# What does this GNAT-family acetyltransferase want from a minibinder? A walk through the mutants

The target is a GNAT-family acetyltransferase protein from Alphaproteobacteria, and the binder is a 76-residue minibinder. Nothing here was measured in a lab: the structures are computed, and so is each effect, called from how a structure prediction model rated the interface.

Target sequence: MEKIFTLRRASPQDAPILARIAGEAYSPYIPLMGKEPAPMGADYAGHIAQDTCFVAVLSEQVAAFAVLIQKPDGWWLETIATDPKYQRGGAGAALLARCGRFLRAEGASSYQLYTNEVMSGPYGWYLRCGFVETRRGTQDGFARIFMAKDLAQG

Starting design: MTLREALEERGFKVEDIEPFPEGVVILLSDPAGDPDIKIGVYLPGLDPEDIDEEDEEILRDPAIQAAFALQEEMNA

In silico complex, binder last:
């Protein structure tokens, strides 16, 4: 049971790996949503070049990744995904800790995300990780749940 | 000796201790290494306060032992 991760910036060579992980992590939601979740079609090479991407590496394998994007209204966790092979091992928690460290160093007091209403597992996990629901609404035909996490001294 | 003290004695900087419902993540760095690279150690069943308790069982955790071994390899 290995619970130790190297947490580093994604490099351009990771882009195919991030795409594979997103595909595997999000494909189970296609039947529930009636369409492909956005992370499955994202341009990870573009995110690596232009945004803040971290990977969690376990035993020399990329186990998980996160994408942070700075928008005019603040920082967003655009995507976080764990290879299903490594789920339940703490990689997601390690990535959230790394993201929090980065964001605090950037001077952010909070960050936010949205998820689909049908993704009840991820929603519950975000709550347990300290995110709180801020609003719900329909956007582009999707029922979305918006959440935020406070980064100031807890 | 506490876990924090043991990690620092071996040359790690303890950057953050982040609570999660099922455990805690300790975020470590090597001050002599690449500042963008961190080591995340996930300890199930613990709270942040446990990191500052004198509990030798925590020092035996396989993830903690792996972190110690990694630091020795980098310094060897």
């Amino acid at each position: 049971m290995e619970k130790i991760f190297t947490l580093r910036r994604a490099s351009p060579q990771d882009a195919p790996i991030l795409a594979r992980i997103a595909g595997e992590a999000y494909s189970p939601y296609i039947p529930l949503m009636g369409k492909e979740p956005a992370p499955m079609g994202a341009d990870y090479a573009g995110h690596i070049a232009q945004d803040t991407c971290f990977v969690a590496v376990l035993s020399e394998q990329v186990a998980a990744f996160a994408v942070l994007i700075q928008k005019p209204d603040g920082w967003w966790l655009e995507t976080i995904a764990t290879d299903p092979k490594y789920q339940r091992g703490g990689a997601g928690a390690a990535l959230l800790a790394r993201c929090g460290r980065f964001l605090r160093a950037e001077g952010a007091s909070s960050y936010q995300l949205y998820t689909n209403e049908v993704m009840s597992g991820p929603y519950g996990w975000y709550l347990r990780c300290g995110f709180v629901e801020t609003r719900r609404g329909t956007q582009d035909g999707f029922a979305r749940i918006f959440m935020a996490k406070d980064l100031a001294q807890g | 000796m506490t876990l924090r003290e043991a990690l620092e004695e071996r040359g790690f900087k303890v950057e953050d201790i982040e609570p999660f419902p099922e455990g805690v993540v300790i975020l470590l760095s090597d001050p002599a290494g690449d500042p963008d690279i961190k080591i995340g150690v996930y300890l199930p069943g613990l709270d942040p306060e446990d990191i500052d308790e004198e509990d030798e069982e925590i020092l035996r955790d396989p993830a903690i032992q792996a972190a110690f071994a990694l630091q020795e390899e980098m310094n060897a």

In the starting model, the binder's third strand (Lys38, Gly40, Tyr42) ran alongside the target strand holding Lys3, Phe5 and Leu7, joined backbone to backbone. Its first two strands lay over a target helix. There, Phe20 and Val25 met a greasy patch around Ala93, Leu96 and Ala97, while the acidic residues Glu15, Asp16 and Glu18 faced Arg101 and Arg104. Late in the binder, Ala63 and Ala66 touched the target's Lys3 and Ile4.

Each mutant below was built on the working design, meaning the best one so far, and compared with it.

## Phe20Met

This change on the binder's first strand was predicted to be neutral, so the working design kept Phe20. Phe20 had rested on the target's Ala93, Leu96 and Cys129. Met20 kept the first two and lost Cys129, while the binder's Leu27 picked up Ala97. Both side chains are large and greasy, which probably explains why the swap mattered so little.

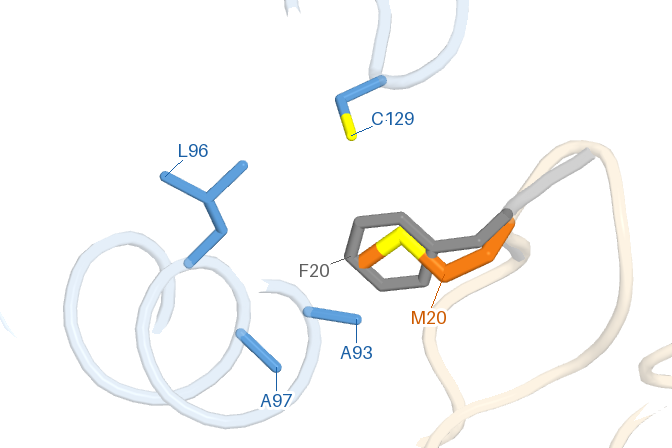
Close-up of Phe20Met, with the old side chain in gray, the new one in orange and the target's Ala93, Leu96, Ala97 and Cys129 in blue. These views use one predicted model apiece and draw its polar contacts as dashes; the text goes by what most predictions agree on, which may be fewer bonds.

## Tyr42Leu

Predicted affinity rose with this change on the third strand, and Leu42 entered the working design. Tyr42 had paired with the target's Lys3 through the backbone, and its side chain had touched Lys3 and Gly90. Leu42 kept the backbone pairing and the Lys3 contact but gave up Gly90. One possible reason is that a smaller, purely greasy side chain fitted this edge better than a bulky one with a polar hydroxyl.

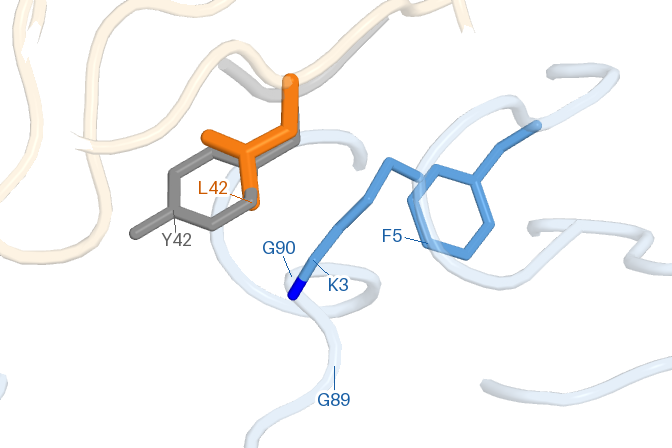
Close-up of Tyr42Leu beside the target's Lys3, Phe5, Gly89 and Gly90.

## Glu9Ser

Swapping this acidic residue on the binder's first helix for a small polar one was predicted to be neutral, and Glu9 stayed. Neither side chain had a lasting contact with the target. The position seems to lie outside the interface, so losing its charge cost nothing visible.

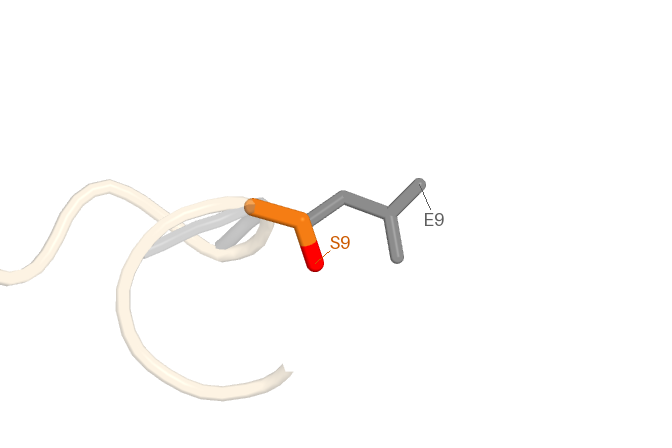
Close-up of Glu9Ser, where no target residue is near enough to be drawn.

## Glu15Ser + Phe20Pro + Lys38Trp

Together, these three changes made the mutant far worse in predicted affinity, and none was kept. Ser15 still had a backbone hydrogen bond to the target's Arg101, but the salt bridge of Glu15 was gone. Pro20 held on to Ala93 only, losing Leu96, Ala97 and Cys129. Trp38 kept its backbone pairing with Leu7 and lay against both Arg98 and Arg101. The lost charge pair and the thinner greasy contact may both have hurt, but the mutant can't say which change did the most damage.

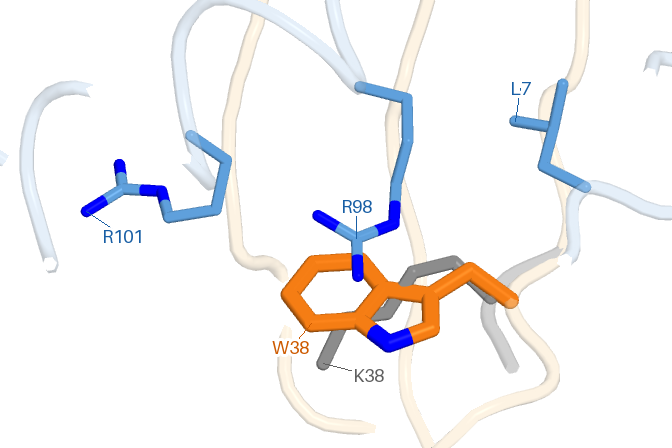
Close-up of Lys38Trp, one of the three changes, near the target's Leu7, Arg98 and Arg101.

## Gly40Ala

Adding a single methyl group in the middle of the third strand was predicted to be neutral, and Gly40 stayed. The backbone pairing with the target's Phe5 survived, and Ala40 also touched Leu7 and Ala94. Around it, the binder's Asp16 lost its salt bridge with Arg101, and Asp36 shifted from Arg98 to Arg9. A methyl group is small, so the site could apparently take it.

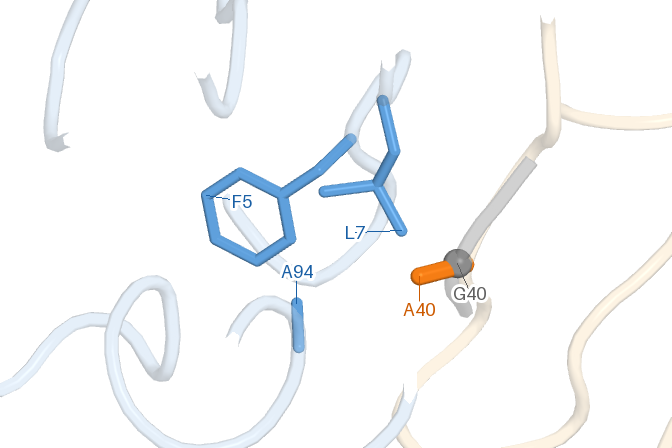
Close-up of Gly40Ala against the target's Phe5, Leu7 and Ala94.

## Phe20Leu

Predicted affinity was essentially unchanged by this second try at position 20, and Phe20 remained. Leu20 still met the target's Ala93 and Cys129 but no longer reached Leu96 or Ala97. As with methionine, one greasy side chain had replaced another, which is the likeliest reason for the flat result.

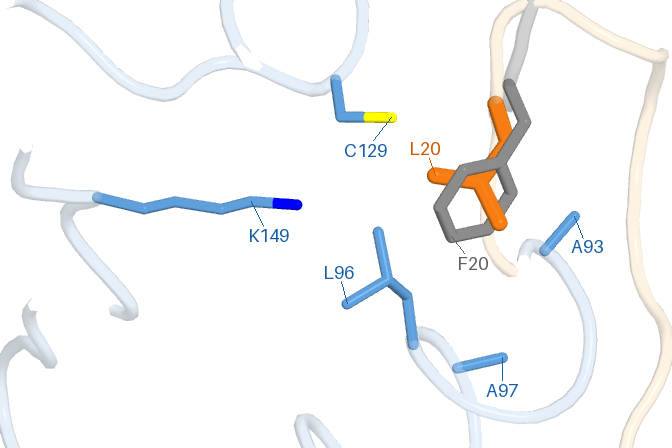
Close-up of Phe20Leu near the target's Ala93, Leu96, Ala97, Cys129 and Lys149.

## Glu15Gln + Phe20Met + Lys38Glu

This mutant was predicted to bind better, and all three changes were carried forward. Gln15 kept its hold on the target's Arg101, trading a salt bridge for a hydrogen bond. Met20 stayed on Ala93, Leu96 and Ala97 but left Cys129. The biggest shift was at position 38, where a positive lysine beside Arg98 became a negative glutamate with salt bridges to both Arg98 and Arg101. Opposite charges attract, so Glu38 is a plausible source of the gain, though the three changes were not separated here.

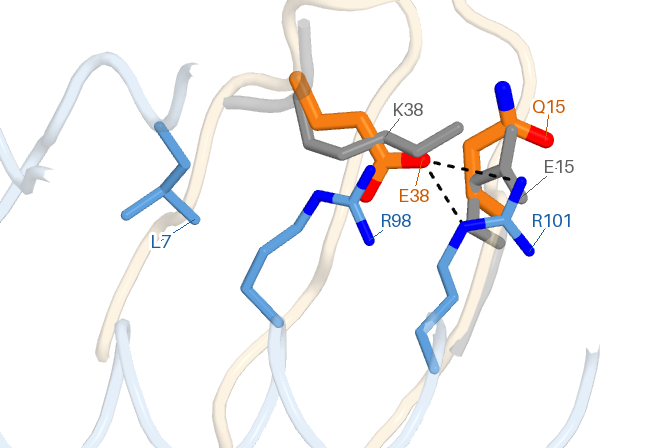
Close-up of Lys38Glu and Glu15Gln around the target's Leu7, Arg98 and Arg101.

## Glu18Ala + Glu22Ile + Ile37Gly

Predicted affinity fell sharply with this trio, and the working design stayed as it was. Glu18 had formed salt bridges with the target's Arg104 and Lys149; Ala18 kept only the contact with Ala97. Glu22 had been hydrogen bonded to Trp125, and Ile22 lost touch with the target. Ile37 had only brushed past Thr6, Leu7 and Arg8, and Gly37 did little more. Removing two acidic side chains that held polar or charged partners probably hurt, but the shares can't be divided.

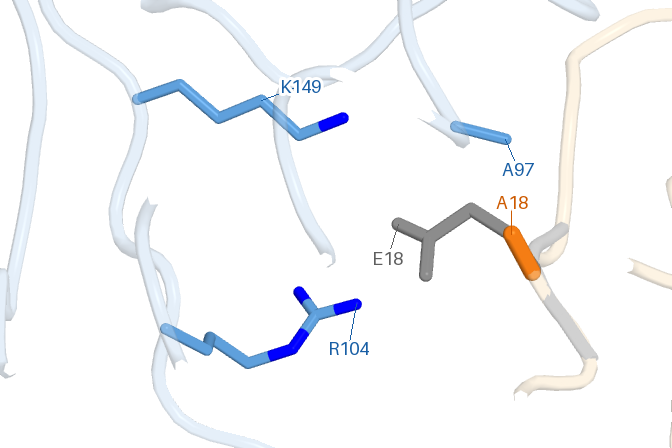
Close-up of Glu18Ala, one of the three changes, by the target's Ala97, Arg104 and Lys149.

## Gly33Trp

Putting the largest side chain in place of the smallest, in the loop before the third strand, was predicted to be beneficial, and Trp33 joined the working design. Neither residue had a steady contact with the target. Elsewhere, Asp36 gained a contact with Arg9, while Ile39 and Val41 lost theirs with Ile4. These contacts don't explain the gain.

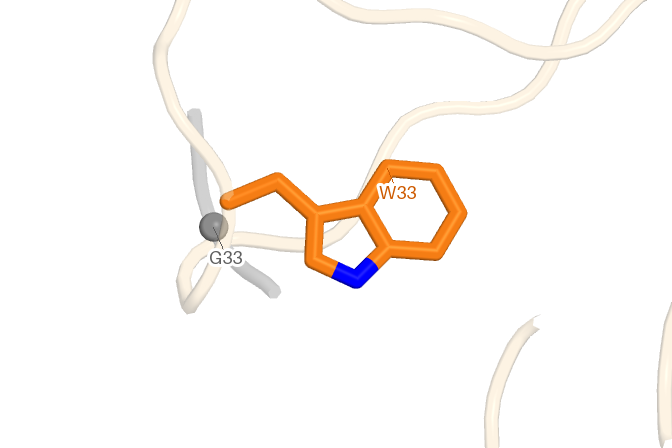
Close-up of Gly33Trp, where no target residue is near enough to be drawn.

## Glu18Met + Leu27Phe + Ile39Thr

This mutant was predicted to bind worse, and all three changes were dropped. Met18 gave up the salt bridges with the target's Arg104 and Lys149 and moved from Ala97 to Ala93. Phe27, on the second strand, reached Phe5, Leu7 and Ala94 but let go of Arg98. Thr39 settled against Ile4, where Ile39 had been only loosely near the target strand. The lost negative charge at position 18 is a reasonable suspect, yet any of the three could have contributed.

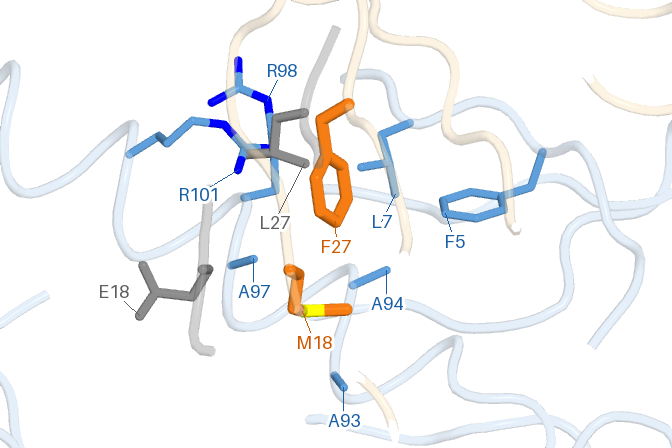
Close-up of Leu27Phe and Glu18Met, showing the target's Phe5, Leu7, Ala93, Ala94, Ala97, Arg98 and Arg101.

## Leu27Tyr

On its own, this change lowered predicted affinity, and Leu27 stayed. Tyr27 touched more of the target than Leu27 had, adding Phe5, Leu7 and Ala94 while losing Arg98. Meanwhile, the binder's Gln15 lost its hydrogen bond and contact with Arg101, and Asp16 switched its salt bridge from Arg104 to Arg101. The bulk of the ring may have disturbed these neighbors, so extra contacts at one residue did not mean a better interface.

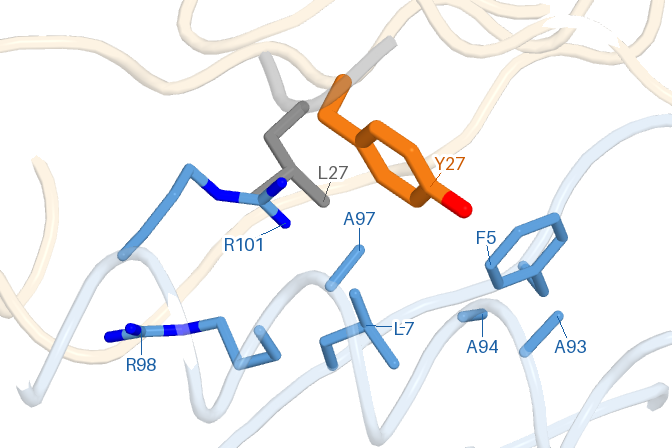
Close-up of Leu27Tyr with the target's Phe5, Leu7, Ala93, Ala94, Ala97, Arg98 and Arg101.

## Leu27Lys

The same position with a positive charge was predicted to be strongly deleterious, and Leu27 stayed again. The model could not place this mutant on the target with any confidence, so there are no new contacts to read. Leu27 had sat against Ala97, Arg98 and Arg101, and a lysine there would probably have been repelled by the two arginines.

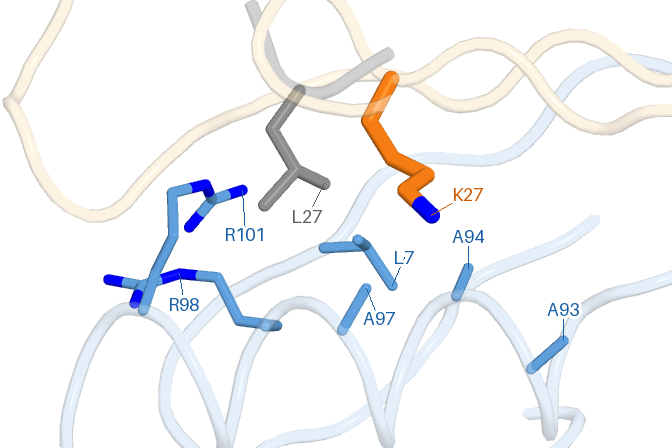
Close-up of Leu27Lys in the region of the target's Leu7, Ala93, Ala94, Ala97, Arg98 and Arg101.

## Gly40Phe

Predicted affinity dropped a long way when Gly40 became a large aromatic residue, and the glycine was kept. The backbone pairing with the target's Phe5 was still there, and Phe40 covered Phe5, Leu7, Ala93 and Ala94. But Glu18 lost its contact with Ala97, and Val25 lost Ala93 and Ala94. The site had taken a methyl group, so the size of the ring is the likely problem.

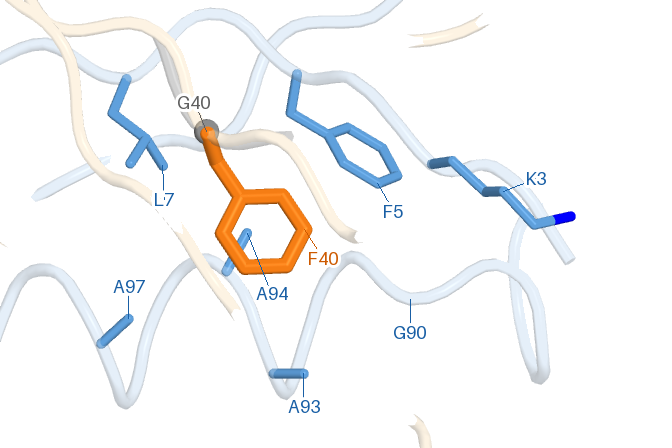
Close-up of Gly40Phe among the target's Lys3, Phe5, Leu7, Gly90, Ala93, Ala94 and Ala97.

## Asp36Asn

Removing the charge from this loop residue was predicted to be neutral, and Asp36 stayed. Asp36 had rested on the target's Arg9. Asn36 touched Arg8 and Arg9, and its side chain hydrogen bonded to the backbone of Arg9. That new bond may have made up for the lost negative charge.

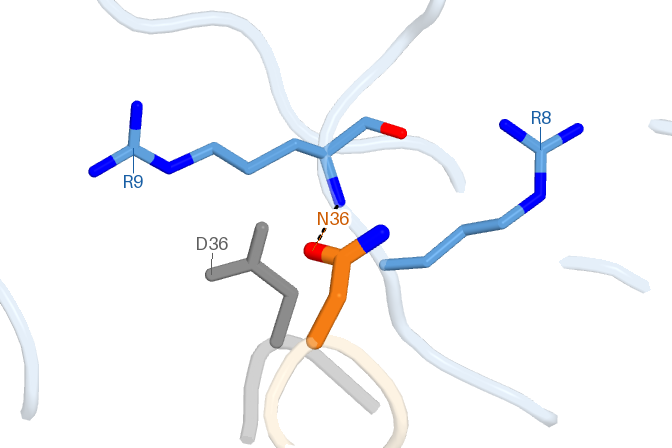
Close-up of Asp36Asn beside the target's Arg8 and Arg9.

## Gln15Glu

Restoring the original glutamate, now with Glu38 nearby, was predicted to be neutral, and Gln15 was kept. The hydrogen bond to the target's Arg101 became a salt bridge, and the contact with that residue remained. Either side chain could evidently partner the arginine.

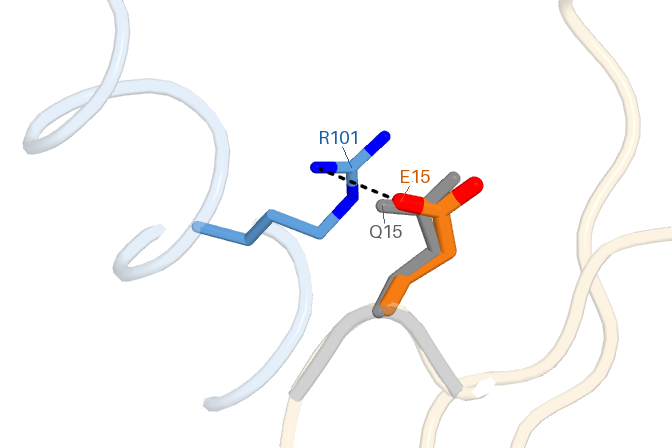
Close-up of Gln15Glu at the target's Arg101.

## Met20Tyr

This last change at position 20 was also predicted to be neutral, and Met20 stayed. Tyr20 kept Ala93 but lost the target's Leu96 and Ala97. Glu22 lost its hydrogen bond to Trp125, while Leu42 gained contacts with Phe5 and Gly90. These gains and losses may have roughly balanced.

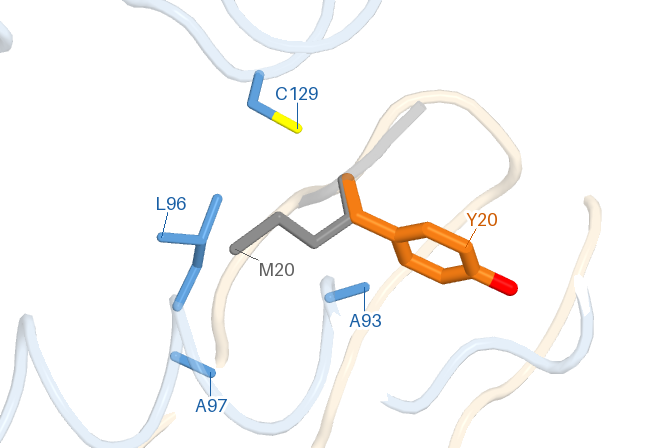
Close-up of Met20Tyr near the target's Ala93, Leu96, Ala97 and Cys129.

## The final design

The best design overall was therefore the one carrying Glu15Gln, Phe20Met, Gly33Trp, Lys38Glu and Tyr42Leu. Its predicted affinity was far higher than that of the starting design, and the model placed its interface with confidence.

Final design: MTLREALEERGFKVQDIEPMPEGVVILLSDPAWDPDIEIGVLLPGLDPEDIDEEDEEILRDPAIQAAFALQEEMNA

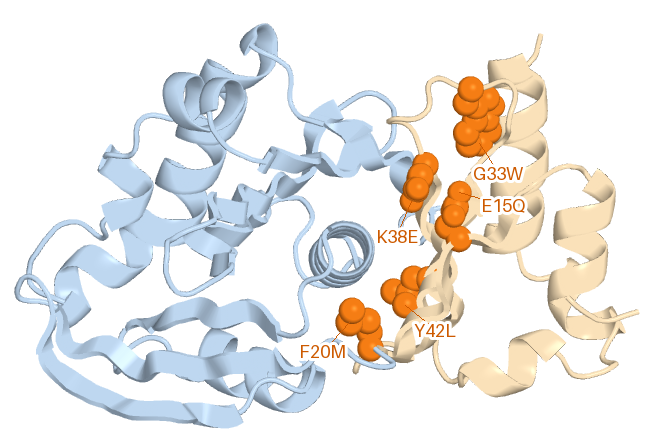
The whole final complex, with the target in pale blue, the binder in pale orange and the side chains that differ from the start as orange spheres.

## What this target wants from a binder

The predictions favored acidic or hydrogen-bonding side chains facing the target's arginines. Position 15 worked equally well as Gln or Glu opposite Arg101. Glu38 probably helped by pairing with Arg98 and Arg101, since swaps at 15 and 20 were neutral when tried alone, but it was never tested by itself. Glu18 and Glu22 looked worth keeping, although they were only ever replaced alongside other changes.

Position 27 wanted a mid-sized greasy side chain: Leu27 outdid tyrosine, and lysine was far worse beside the arginines. Position 20 was forgiving, with Phe, Met, Leu and Tyr all about equal; proline appeared only in a failed trio.

Along the paired strand, position 40 needed to stay small, as Gly or Ala, and position 42 preferred Leu to Tyr. Trp33 was favored for reasons the contacts don't show. Positions 9 and 36 tolerated the single changes tried.

What the predictions advised against was positive charge near Arg98 and Arg101, and bulk at position 40. They also warned against judging a change by its added contacts alone: Tyr27 and Phe40 both touched more of the target, and both were predicted to bind worse.